# Side-chain swaps in an antibody Fv directed at a secreted glycoprotein

An arginine flanked by a valine and a glutamate marks the site, placing positive charge, hydrophobic surface and negative charge along one β-strand. The target is a secreted glycoprotein, possibly a single domain of it, and the binder is an antibody Fv. All structures and binding effects here are computed, not measured.

Target sequence: MNRRTLLRRTAAASVALPLAGCLRSGNDEAGLTVAESTYEEGENGNAVVVATVSNPSGREASGTLYVNTEFDDESYTRVREITLGPNETTVVRVEYDVAYDDVTNASWNTDIVED

Starting design: VH: EVQLVESGGGLVQPGGSLRLSCAASGFTFSEFYMNWVRQAPGKGLEWVGEIGNKANSYTTHYAESVKGRFTISRDDSKNSLYLQMNSLKTEDTAVYYCARAVVYGFDDRKWYTGLHPWGQGTTVTVSS VL: DIVMTQTPLSLSVTPGQPASISCKSSQSLDDPRLGSYLNWVLQKPGQSPQRLIYEASERSSGVPDRFSGSGSGTDFTLKISRVEAEDVGVYYCMQTRSPITFGQGTKLEIK

Modelled complex:
């Protein structure tokens, strides 16, 4: 579960594919998904993780996004409750009380647990 | 949709007992901590207690004002939360709400994203 | 227990004007690893409470962006940029550090 690289893992990449998935509504199975996430410096100089969450399904979906990070040797967890209508996308920004310039190793992952 | 519905309120004499229920739907009840909060007529909100999920061994905590008299329990197979109230006093007169919490944390420290949603409430009146 | 103190306890606002509510806690509500324990709850007349803001500044789903929360440590503020008639009710700050405690409430009315 712990990540030591810049890459992050999406909870369930549904793209699957045309075979069975095509016949299901929306994106196949998944309601909420993390399309991407990045690590950047915020306006005040603090570390920020930005996650793009989308609902490719044909119905409203809600759930809980977990953002787990590790800056050097310290672990952090932040939680965001998300509700998105069909085909909506939102950007979640998580700011830490950690100066961006003080971090030499950063890793993070995201997970969504649907309601 | 996520819903919580309380029931079981009523009129009871001091020293009596009453059991409240909270029926949950629209979410995986067994994964969440649950809380009771009350509001006396014309007053603010007062936390009553909480119960953890199975992973937390259903650990309960209570406000000092009700400790020893109230017991919180849950039945995950029925998506139900309960509040057993014994030795009731007139100051227990209130609307009782159940509320859901998402819990996370490190080690033994826990944190909520607040209480959401809340039920509609059920009224308990303790009077002679 | 952490004592939560709100000011003012009552607020009368002309529609379209801003409103601001202060909440002070007897202990810091910041956790650098987990975020803020501070929440704002609204109870509209005749309704059950509803969460407005969690983690000091995060709006719950469906809460209009005219509501904003700010603050850290022991000092927190809820602002409404332009009060509307539907905003009437009692606003509570709440902390979830343990045990959960609430401020006394701030009643917002339209004048």
């Amino acid at each position: 579960m712990n990540r030591r690289t810049l890459l992050r893992r999406t909870a369930a990449a549904s793209v699957a594919l045309p075979l069975a998935g095509c016949l299901r509504s929306g994106n196949d199975e998944a309601g909420l998904t993390v399309a991407e996430s990045t690590y950047e410096e915020g306006e005040n100089g603090n570390a920020v993780v930005v996650a793009t969450v989308s609902n490719p399904s044909g119905r409203e979906a809600s759930g809980t996004l977990y953002v787990n990070t590790e800056f050097d040797d310290e672990s952090y967890t932040r939680v965001r409750e998300i509700t998105l209508g069909p085909n909506e996308t939102t950007v979640v920004r998580v700011e830490y009380d950690v100066a961006y310039d003080d971090v030499t190793n950063a890793s993070w992952n995201t997970d969504i647990v649907e309601d | 949709e996520v819903q919580l519905v309380e029931s079981g309120g009523g009129l009871v004499q001091p020293g009596g007992s009453l059991r409240l229920s909270c029926a949950a739907s629209g979410f995986t009840f067994s994964e969440f901590y649950m809380n009771w909060v009350r509001q006396a007529p014309g007053k603010g909100l007062e936390w009553v207690g909480e119960i953890g999920n199975k992973a937390n061994s259903y650990t309960t905590h209570y406000a000092e004002s009700v400790k020893g008299r109230f017991t919180i329990s849950r039945d995950d197979s029925k998506n139900s939360l309960y509040l057993q109230m014994n030795s009731l006093k007139t100051e227990d007169t209130a609307v009782y709400y159940c509320a859901r919490a998402v819990v996370y944390g490190f080690d033994d420290r826990k944190w909520y994203t607040g209480l959401h949603p809340w039920g509609q409430g059920t009224t308990v009146t303790v009077s002679s | 227990d952490i004592v939560m103190t709100q000011t003012p306890l009552s607020l009368s606002v002309t529609p379209g004007q801003p409103a601001s509510i202060s909440c002070k806690s007897s202990q810091s509500l910041d956790d650098p690893r987990l975020g803020s324990y501070l929440n704002w709850v609204l109870q509209k007349p005749g309704q059950s409470p509803q969460r407005l803001i969690y983690e000091a500044s995060e709006r719950s789903s469906g809460v209009p962006d005219r509501f904003s929360g700010s603050g850290s440590g022991t000092d927190f503020t809820l602002k409404i940029s332009r009060v509307e008639a539907e905003d009437v009710g009692v606003y509570y700050c709440m902390q979830t550090r343990s045990p959960i405690t609430f401020g006394q409430g701030t009643k917002l009315e339209i004048k």

Numbering runs sequentially along each chain rather than by an antibody scheme. Binder residues are labelled VH or VL; unlabelled residues belong to the target.

In the starting model, that arginine, Arg80, forms salt bridges with VL Glu55 and VL Glu58 and rests against VL Tyr54. Its neighbour Glu81 pairs with VL Arg51. CDR-L1 and CDR-H3 line the strand from Ser75 to Val79, while VH Phe27 and VH Arg100 meet Asp115. This design is the first running best.

## 1. VL p.Pro32Gly and VL p.Glu58Lys

For this binder, VL p.Pro32Gly with VL p.Glu58Lys is predicted to hinder binding greatly. In the starting design, the CDR-L1 proline hydrogen-bonds to Arg78 through its backbone, and the CDR-L2 glutamate pairs with Arg80. The candidate yields no reliable pose. Glycine may loosen the loop and lysine may repel Arg80, but their effects cannot be separated.

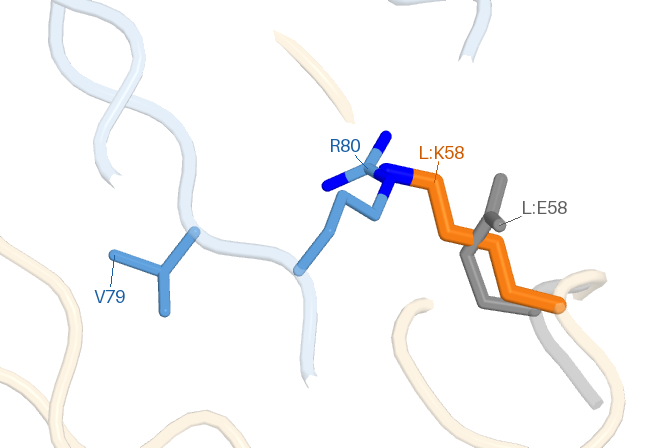
VL p.Glu58Lys overlaid on the earlier pose near Val79 and Arg80, with the old side chain gray, the new one orange and target residues blue. Throughout, dashed lines are the polar contacts of just the one model drawn; only those that persist from model to model count as bonds in the text.

## 2. VL p.Asp31Asn and VL p.Tyr54Leu

Under VL p.Asp31Asn and VL p.Tyr54Leu, interaction with the target is expected to be strongly disfavoured. The CDR-L1 aspartate only grazes Arg78, whereas the framework tyrosine lies against Arg80 and hydrogen-bonds to the Glu81 backbone. Leucine lacks both ring and hydroxyl, making it the likelier cause, although the new complex is too uncertain to inspect.

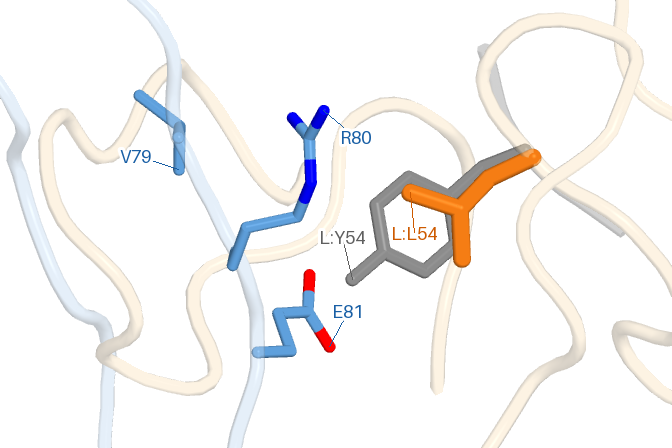
VL p.Tyr54Leu overlaid on the earlier pose beside Val79, Arg80 and Glu81.

## 3. VL p.Arg33Trp and VL p.Glu58Tyr

The modelled interface for VL p.Arg33Trp with VL p.Glu58Tyr is likely far worse than that of the running best. VL Arg33 in CDR-L1 contacts Tyr76 and hydrogen-bonds to the backbones of Ser75 and Thr77; VL Glu58 pairs with Arg80. Two bulky aromatics may fit these polar surroundings poorly, but no dependable pose emerges to show how.

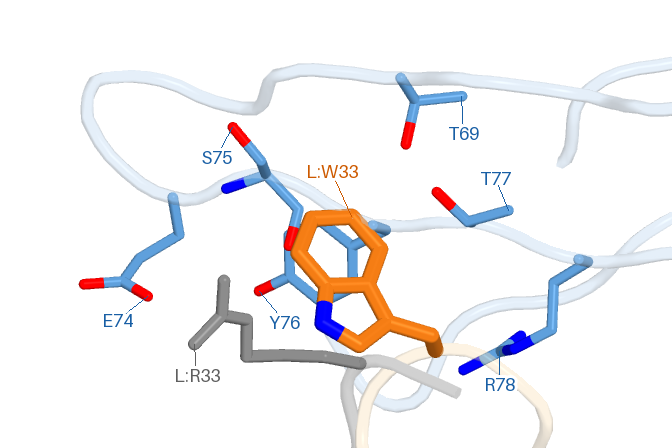
VL p.Arg33Trp overlaid on the earlier pose along Glu74 to Arg78.

## 4. VH p.Tyr104Leu and VH p.Thr113Asn

With VH p.Tyr104Leu and VH p.Thr113Asn in place, the binder is predicted to fall far short of the running best. Both original CDR-H3 residues cover Val79; the tyrosine also meets Thr77, and the threonine hydrogen-bonds to Glu81. The candidate cannot be placed with confidence. Changing both may disturb the packing around Val79.

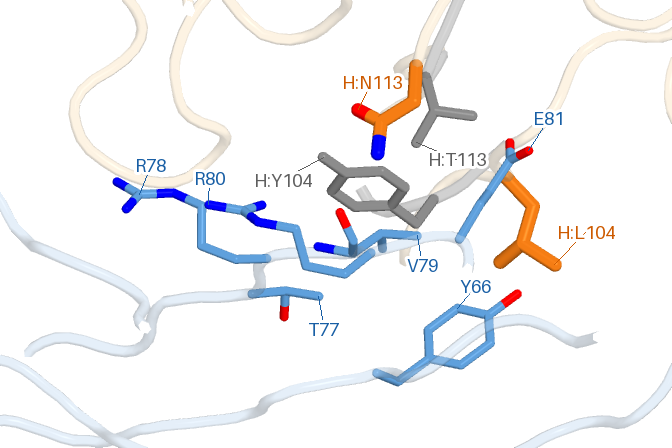
VH p.Tyr104Leu and VH p.Thr113Asn overlaid on the earlier pose near Thr77, Val79 and Glu81.

## 5. VH p.His116Asn and VL p.Glu58Val

For this binder, VH p.His116Asn with VL p.Glu58Val is predicted to help binding. The pose shifts, and the CDR-H3 asparagine hydrogen-bonds to Glu81, which histidine only brushes. Valine gives up the salt bridge to Arg80 but still packs against it, so that bridge appears dispensable. Neither swap can be credited alone, and both enter the running best.

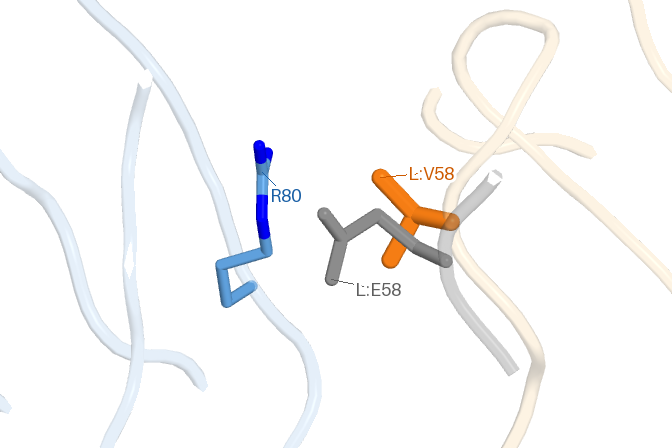
VL p.Glu58Val beside Arg80.

## 6. VL p.Leu34Phe

Under VL p.Leu34Phe, interaction is expected to be favoured. Leucine at this CDR-L1 position scarcely reaches Thr77 and Arg78, whereas the larger ring settles against Thr77. The binder also repositions, adding a hydrogen bond from VL Ser61 to the Thr83 backbone. Either contact may contribute, and the swap is carried forward.

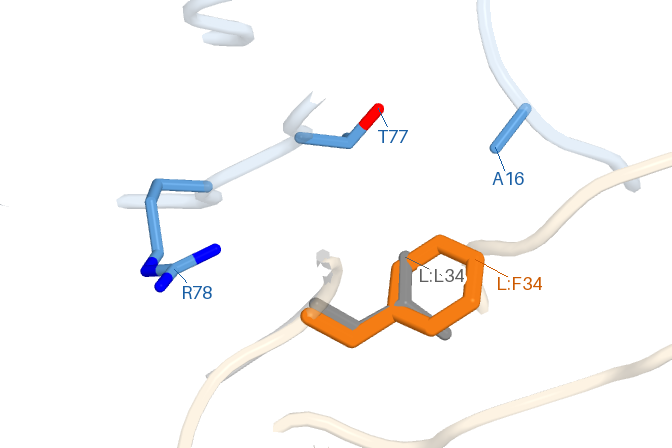
VL p.Leu34Phe near Ala16, Thr77 and Arg78, with the old binder overlaid on the new pose.

## 7. VH p.Thr28Asn and VH p.Thr113Asn

The computed interface for VH p.Thr28Asn with VH p.Thr113Asn is likely worse than that of the running best. VH Thr28 in CDR-H1 merely skims Asp115, but VH Thr113 engages both Val79 and Glu81. Neither asparagine holds a stable contact. As the pose moves, VH Phe27 and VH Arg100 leave Asp115, and VL Pro32 loses Arg78. Threonine's combination of methyl and hydroxyl plausibly suits VH position 113, although no candidate isolates it.

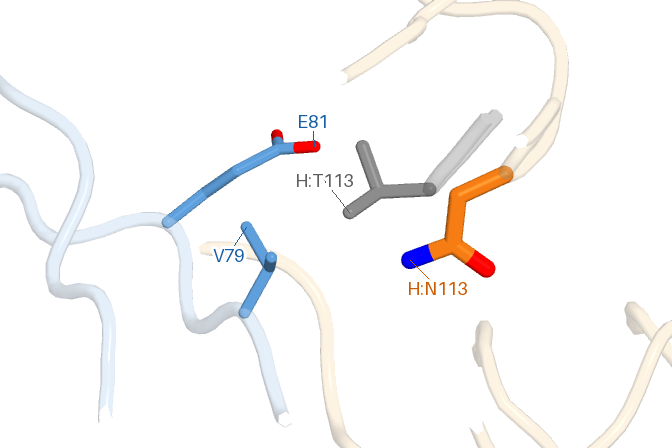
VH p.Thr113Asn beside Val79 and Glu81.

## 8. VH p.Arg100Lys

With VH p.Arg100Lys in place, the binder is predicted to underperform the running best. There, this CDR-H3 arginine bridges both Glu81 and Asp115. Lysine keeps the charge but holds neither, and the shifted pose loses the bond from VL Pro32 to Arg78. Spanning two carboxylates probably requires arginine's broad guanidinium group.

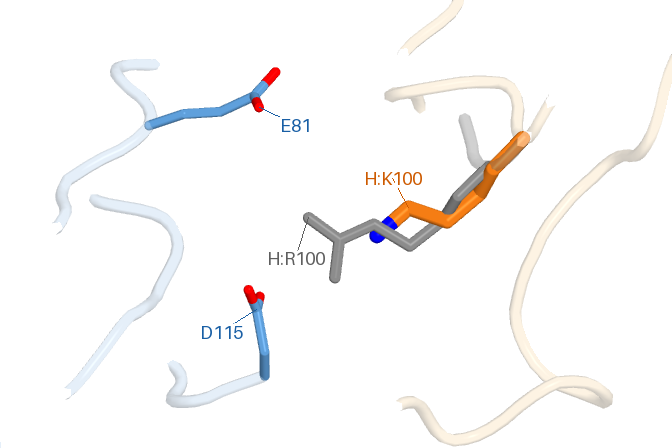
VH p.Arg100Lys with Glu81 and Asp115.

## 9. VH p.Val103Ser

For this binder, VH p.Val103Ser is computed to hinder binding. The valine lightly touches Leu17 and Tyr66, while serine finds no lasting partner. The pose changes, breaking the hydrogen bonds of VL Pro32 to Arg78 and VL Ser61 to Thr83. The β-branched valine may matter more for shaping CDR-H3 than for direct contact.

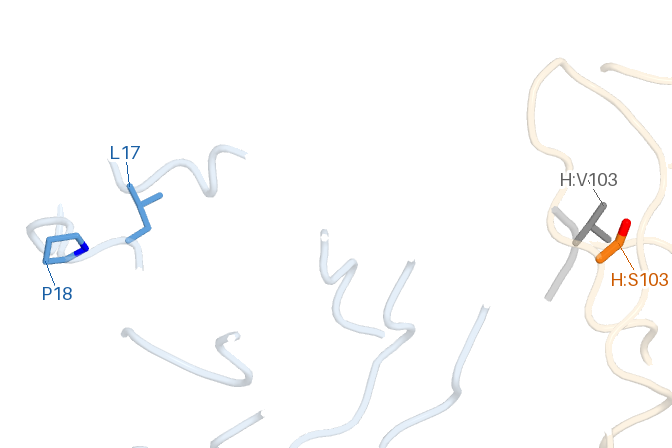
VH p.Val103Ser near Leu17 and Pro18.

## 10. VL p.Tyr54His and VL p.Glu55Asp

Under VL p.Tyr54His and VL p.Glu55Asp, interaction is predicted to be strongly disfavoured. In the running best, the tyrosine engages Arg80 and the Glu81 backbone, and the CDR-L2 glutamate bridges Arg78 and Arg80. Both replacements are shorter and may fail to reach these partners, though no trustworthy pose is available to check.

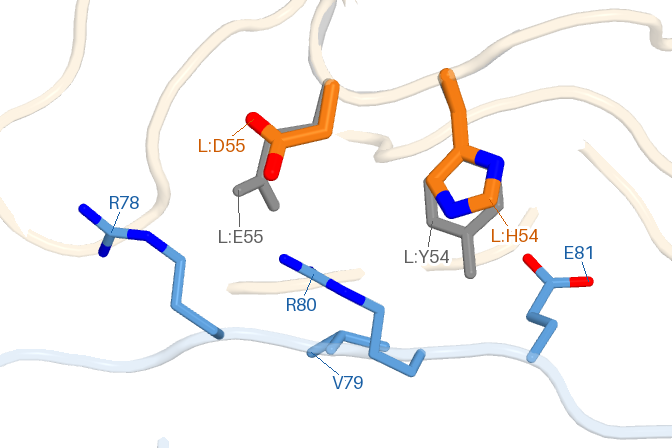
VL p.Tyr54His and VL p.Glu55Asp overlaid on the earlier pose along Arg78 to Glu81.

## 11. VH p.Tyr104Val

The modelled interface for VH p.Tyr104Val is likely better than that of the running best. Both side chains rest on Val79, and the adjusted pose loses the packing of VL Phe34 against Thr77. A compact hydrophobic residue appears sufficient here, but the contacts do not explain the gain. The swap is kept.

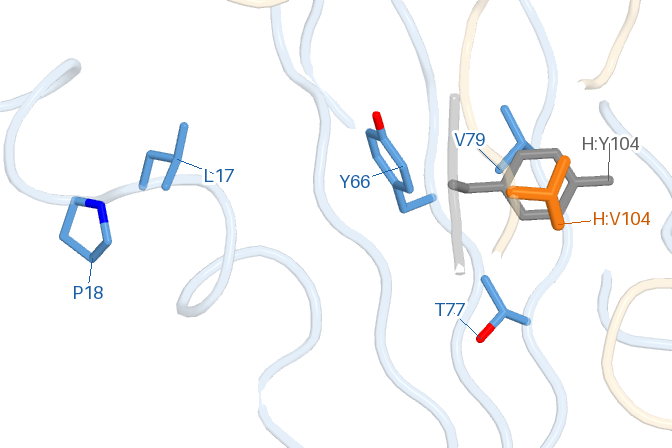
VH p.Tyr104Val near Tyr66, Thr77 and Val79.

## 12. VH p.Val104Tyr and VL p.Pro32Asp

With VH p.Val104Tyr and VL p.Pro32Asp in place, the binder is expected to trail the running best by a wide margin. The restored tyrosine reaches Tyr66 and Thr77 as well as Val79, and VL Phe34 regains Thr77. Aspartate, however, loses proline's backbone bond to Arg78 and only grazes Tyr76. The reversion undoes the previous gain, and an acid near Glu74 may add repulsion.

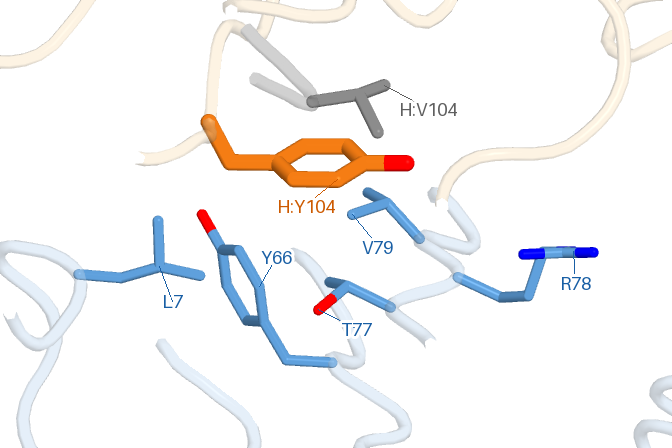
VH p.Val104Tyr near Tyr66, Thr77 and Val79, with the old binder overlaid on the new pose.

## 13. VL p.Pro32Arg and VL p.Phe34Trp

For this binder, VL p.Pro32Arg with VL p.Phe34Trp is predicted to help binding. Arginine retains the backbone bond to Arg78, lies along Glu74 and Tyr76, forms a salt bridge with Glu74 and hydrogen-bonds to the Ser75 backbone. Tryptophan, like the phenylalanine it replaces, only brushes Thr77 and Arg78. Elsewhere, VH Phe32 gains contact with Asp115. The contacts point to the arginine, although it is not tested alone. Both swaps are carried forward.

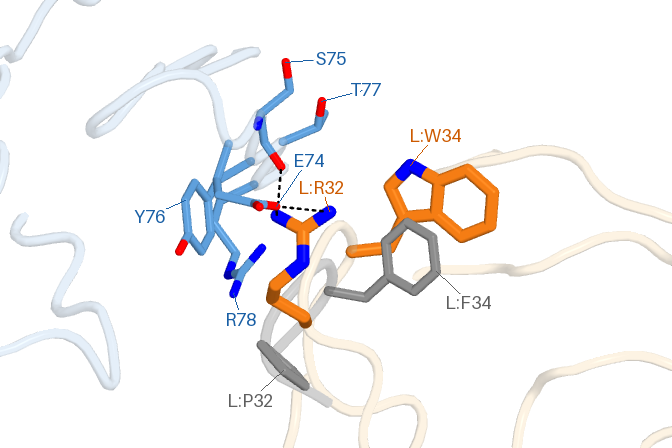
VL p.Pro32Arg and VL p.Phe34Trp along Glu74 to Arg78.

## 14. VL p.Ser36Thr

Under VL p.Ser36Thr, interaction is expected to be essentially unaffected. Neither residue at this CDR-L1 position makes sustained contact with the target, which probably explains why an added methyl matters little. VH Phe32 loses Asp115 without evident cost. The running best keeps serine.

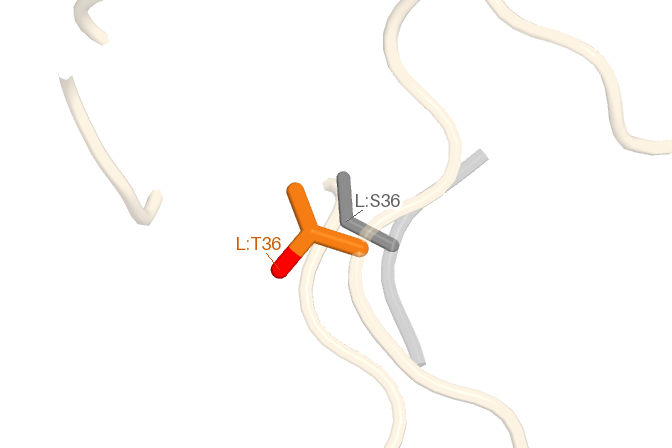
VL p.Ser36Thr, with no target residue near enough to draw.

## 15. VH p.Val102Arg

The computed interface for VH p.Val102Arg is likely far worse than that of the running best. This CDR-H3 valine sits against Glu81. Arginine contacts and hydrogen-bonds to Thr64 and bridges Glu81 and Asp115, while the shifted pose brings VL Trp34 onto Thr77. However, VH Phe27, VH Phe32 and VH Arg100 all lose Asp115. The new arginine seems to compete for an acid that is already well partnered.

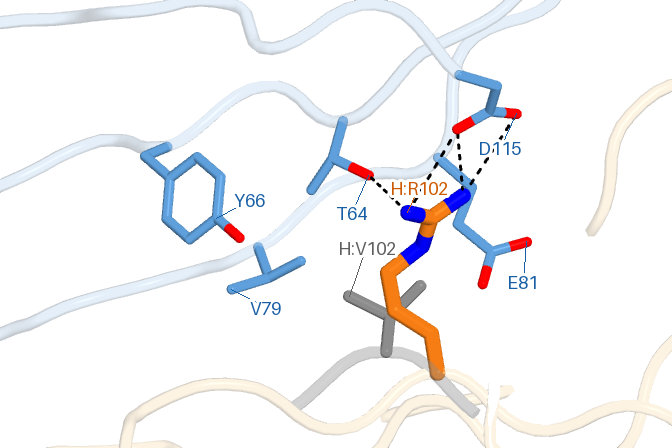
VH p.Val102Arg among Thr64, Glu81 and Asp115.

## 16. VH p.Val102Arg and VL p.Arg33Lys

With VH p.Val102Arg and VL p.Arg33Lys in place, the binder is predicted to underperform the running best severely. VH Arg102 again engages Thr64, Glu81 and Asp115, and the same VH residues lose Asp115. VL Lys33 preserves arginine's bonds to Thr77 and Arg78, which use the binder's backbone. Given candidate 15, the VH swap is probably enough to explain the decline.

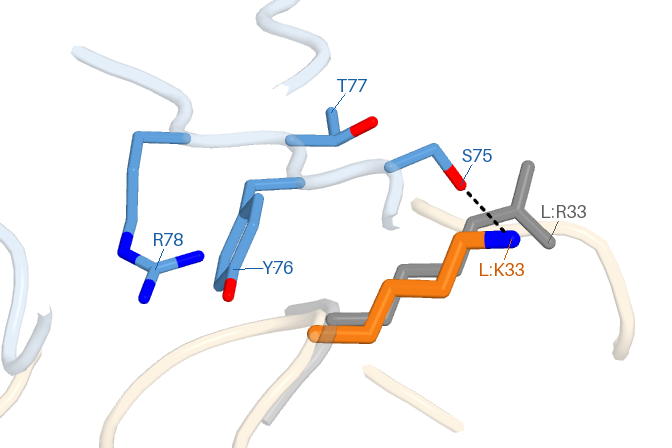
VL p.Arg33Lys along Ser75 to Arg78.

## Final design and target preferences

Candidate 13 is the overall best, with a confidently modelled interface and far better predicted binding than the start. Its net swaps are VH p.Tyr104Val, VH p.His116Asn, VL p.Pro32Arg, VL p.Leu34Trp and VL p.Glu58Val.

Final design: VH: EVQLVESGGGLVQPGGSLRLSCAASGFTFSEFYMNWVRQAPGKGLEWVGEIGNKANSYTTHYAESVKGRFTISRDDSKNSLYLQMNSLKTEDTAVYYCARAVVVGFDDRKWYTGLNPWGQGTTVTVSS VL: DIVMTQTPLSLSVTPGQPASISCKSSQSLDDRRWGSYLNWVLQKPGQSPQRLIYEASVRSSGVPDRFSGSGSGTDFTLKISRVEAEDVGVYYCMQTRSPITFGQGTKLEIK

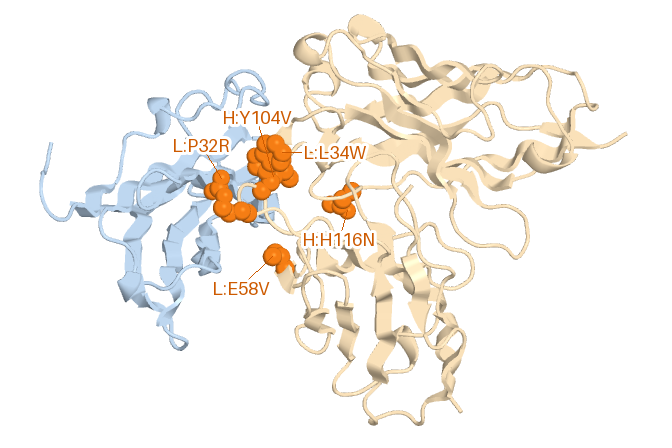
The whole final complex, with the target pale blue, the binder pale orange and side chains that differ from the start as orange spheres.

The predictions favour a binder that follows the strand from Glu74 to Glu81, complementing its charges and bonding to its backbone. VL Arg32 meets Glu74, VL Glu55 spans Arg78 and Arg80, and VL Arg51 pairs with Glu81. The main chain at VL positions 32 and 33 holds Thr77 and Arg78. Around Arg80, the favoured arrangement also includes the ring of VL Tyr54 and an uncharged VL Val58.

In VH, the models favour compact, β-branched residues: valines at positions 102 to 104, and a threonine at 113 that serves both Val79 and Glu81. They prefer VH Arg100 for Asp115, with VH Phe27 alongside. They disfavour lysine at VH position 100, a competing arginine at 102 and serine at 103. On the less direct evidence of paired swaps, they also argue against asparagine at VH position 113, glycine or aspartate at VL position 32, and shorter side chains at VL positions 54 and 55.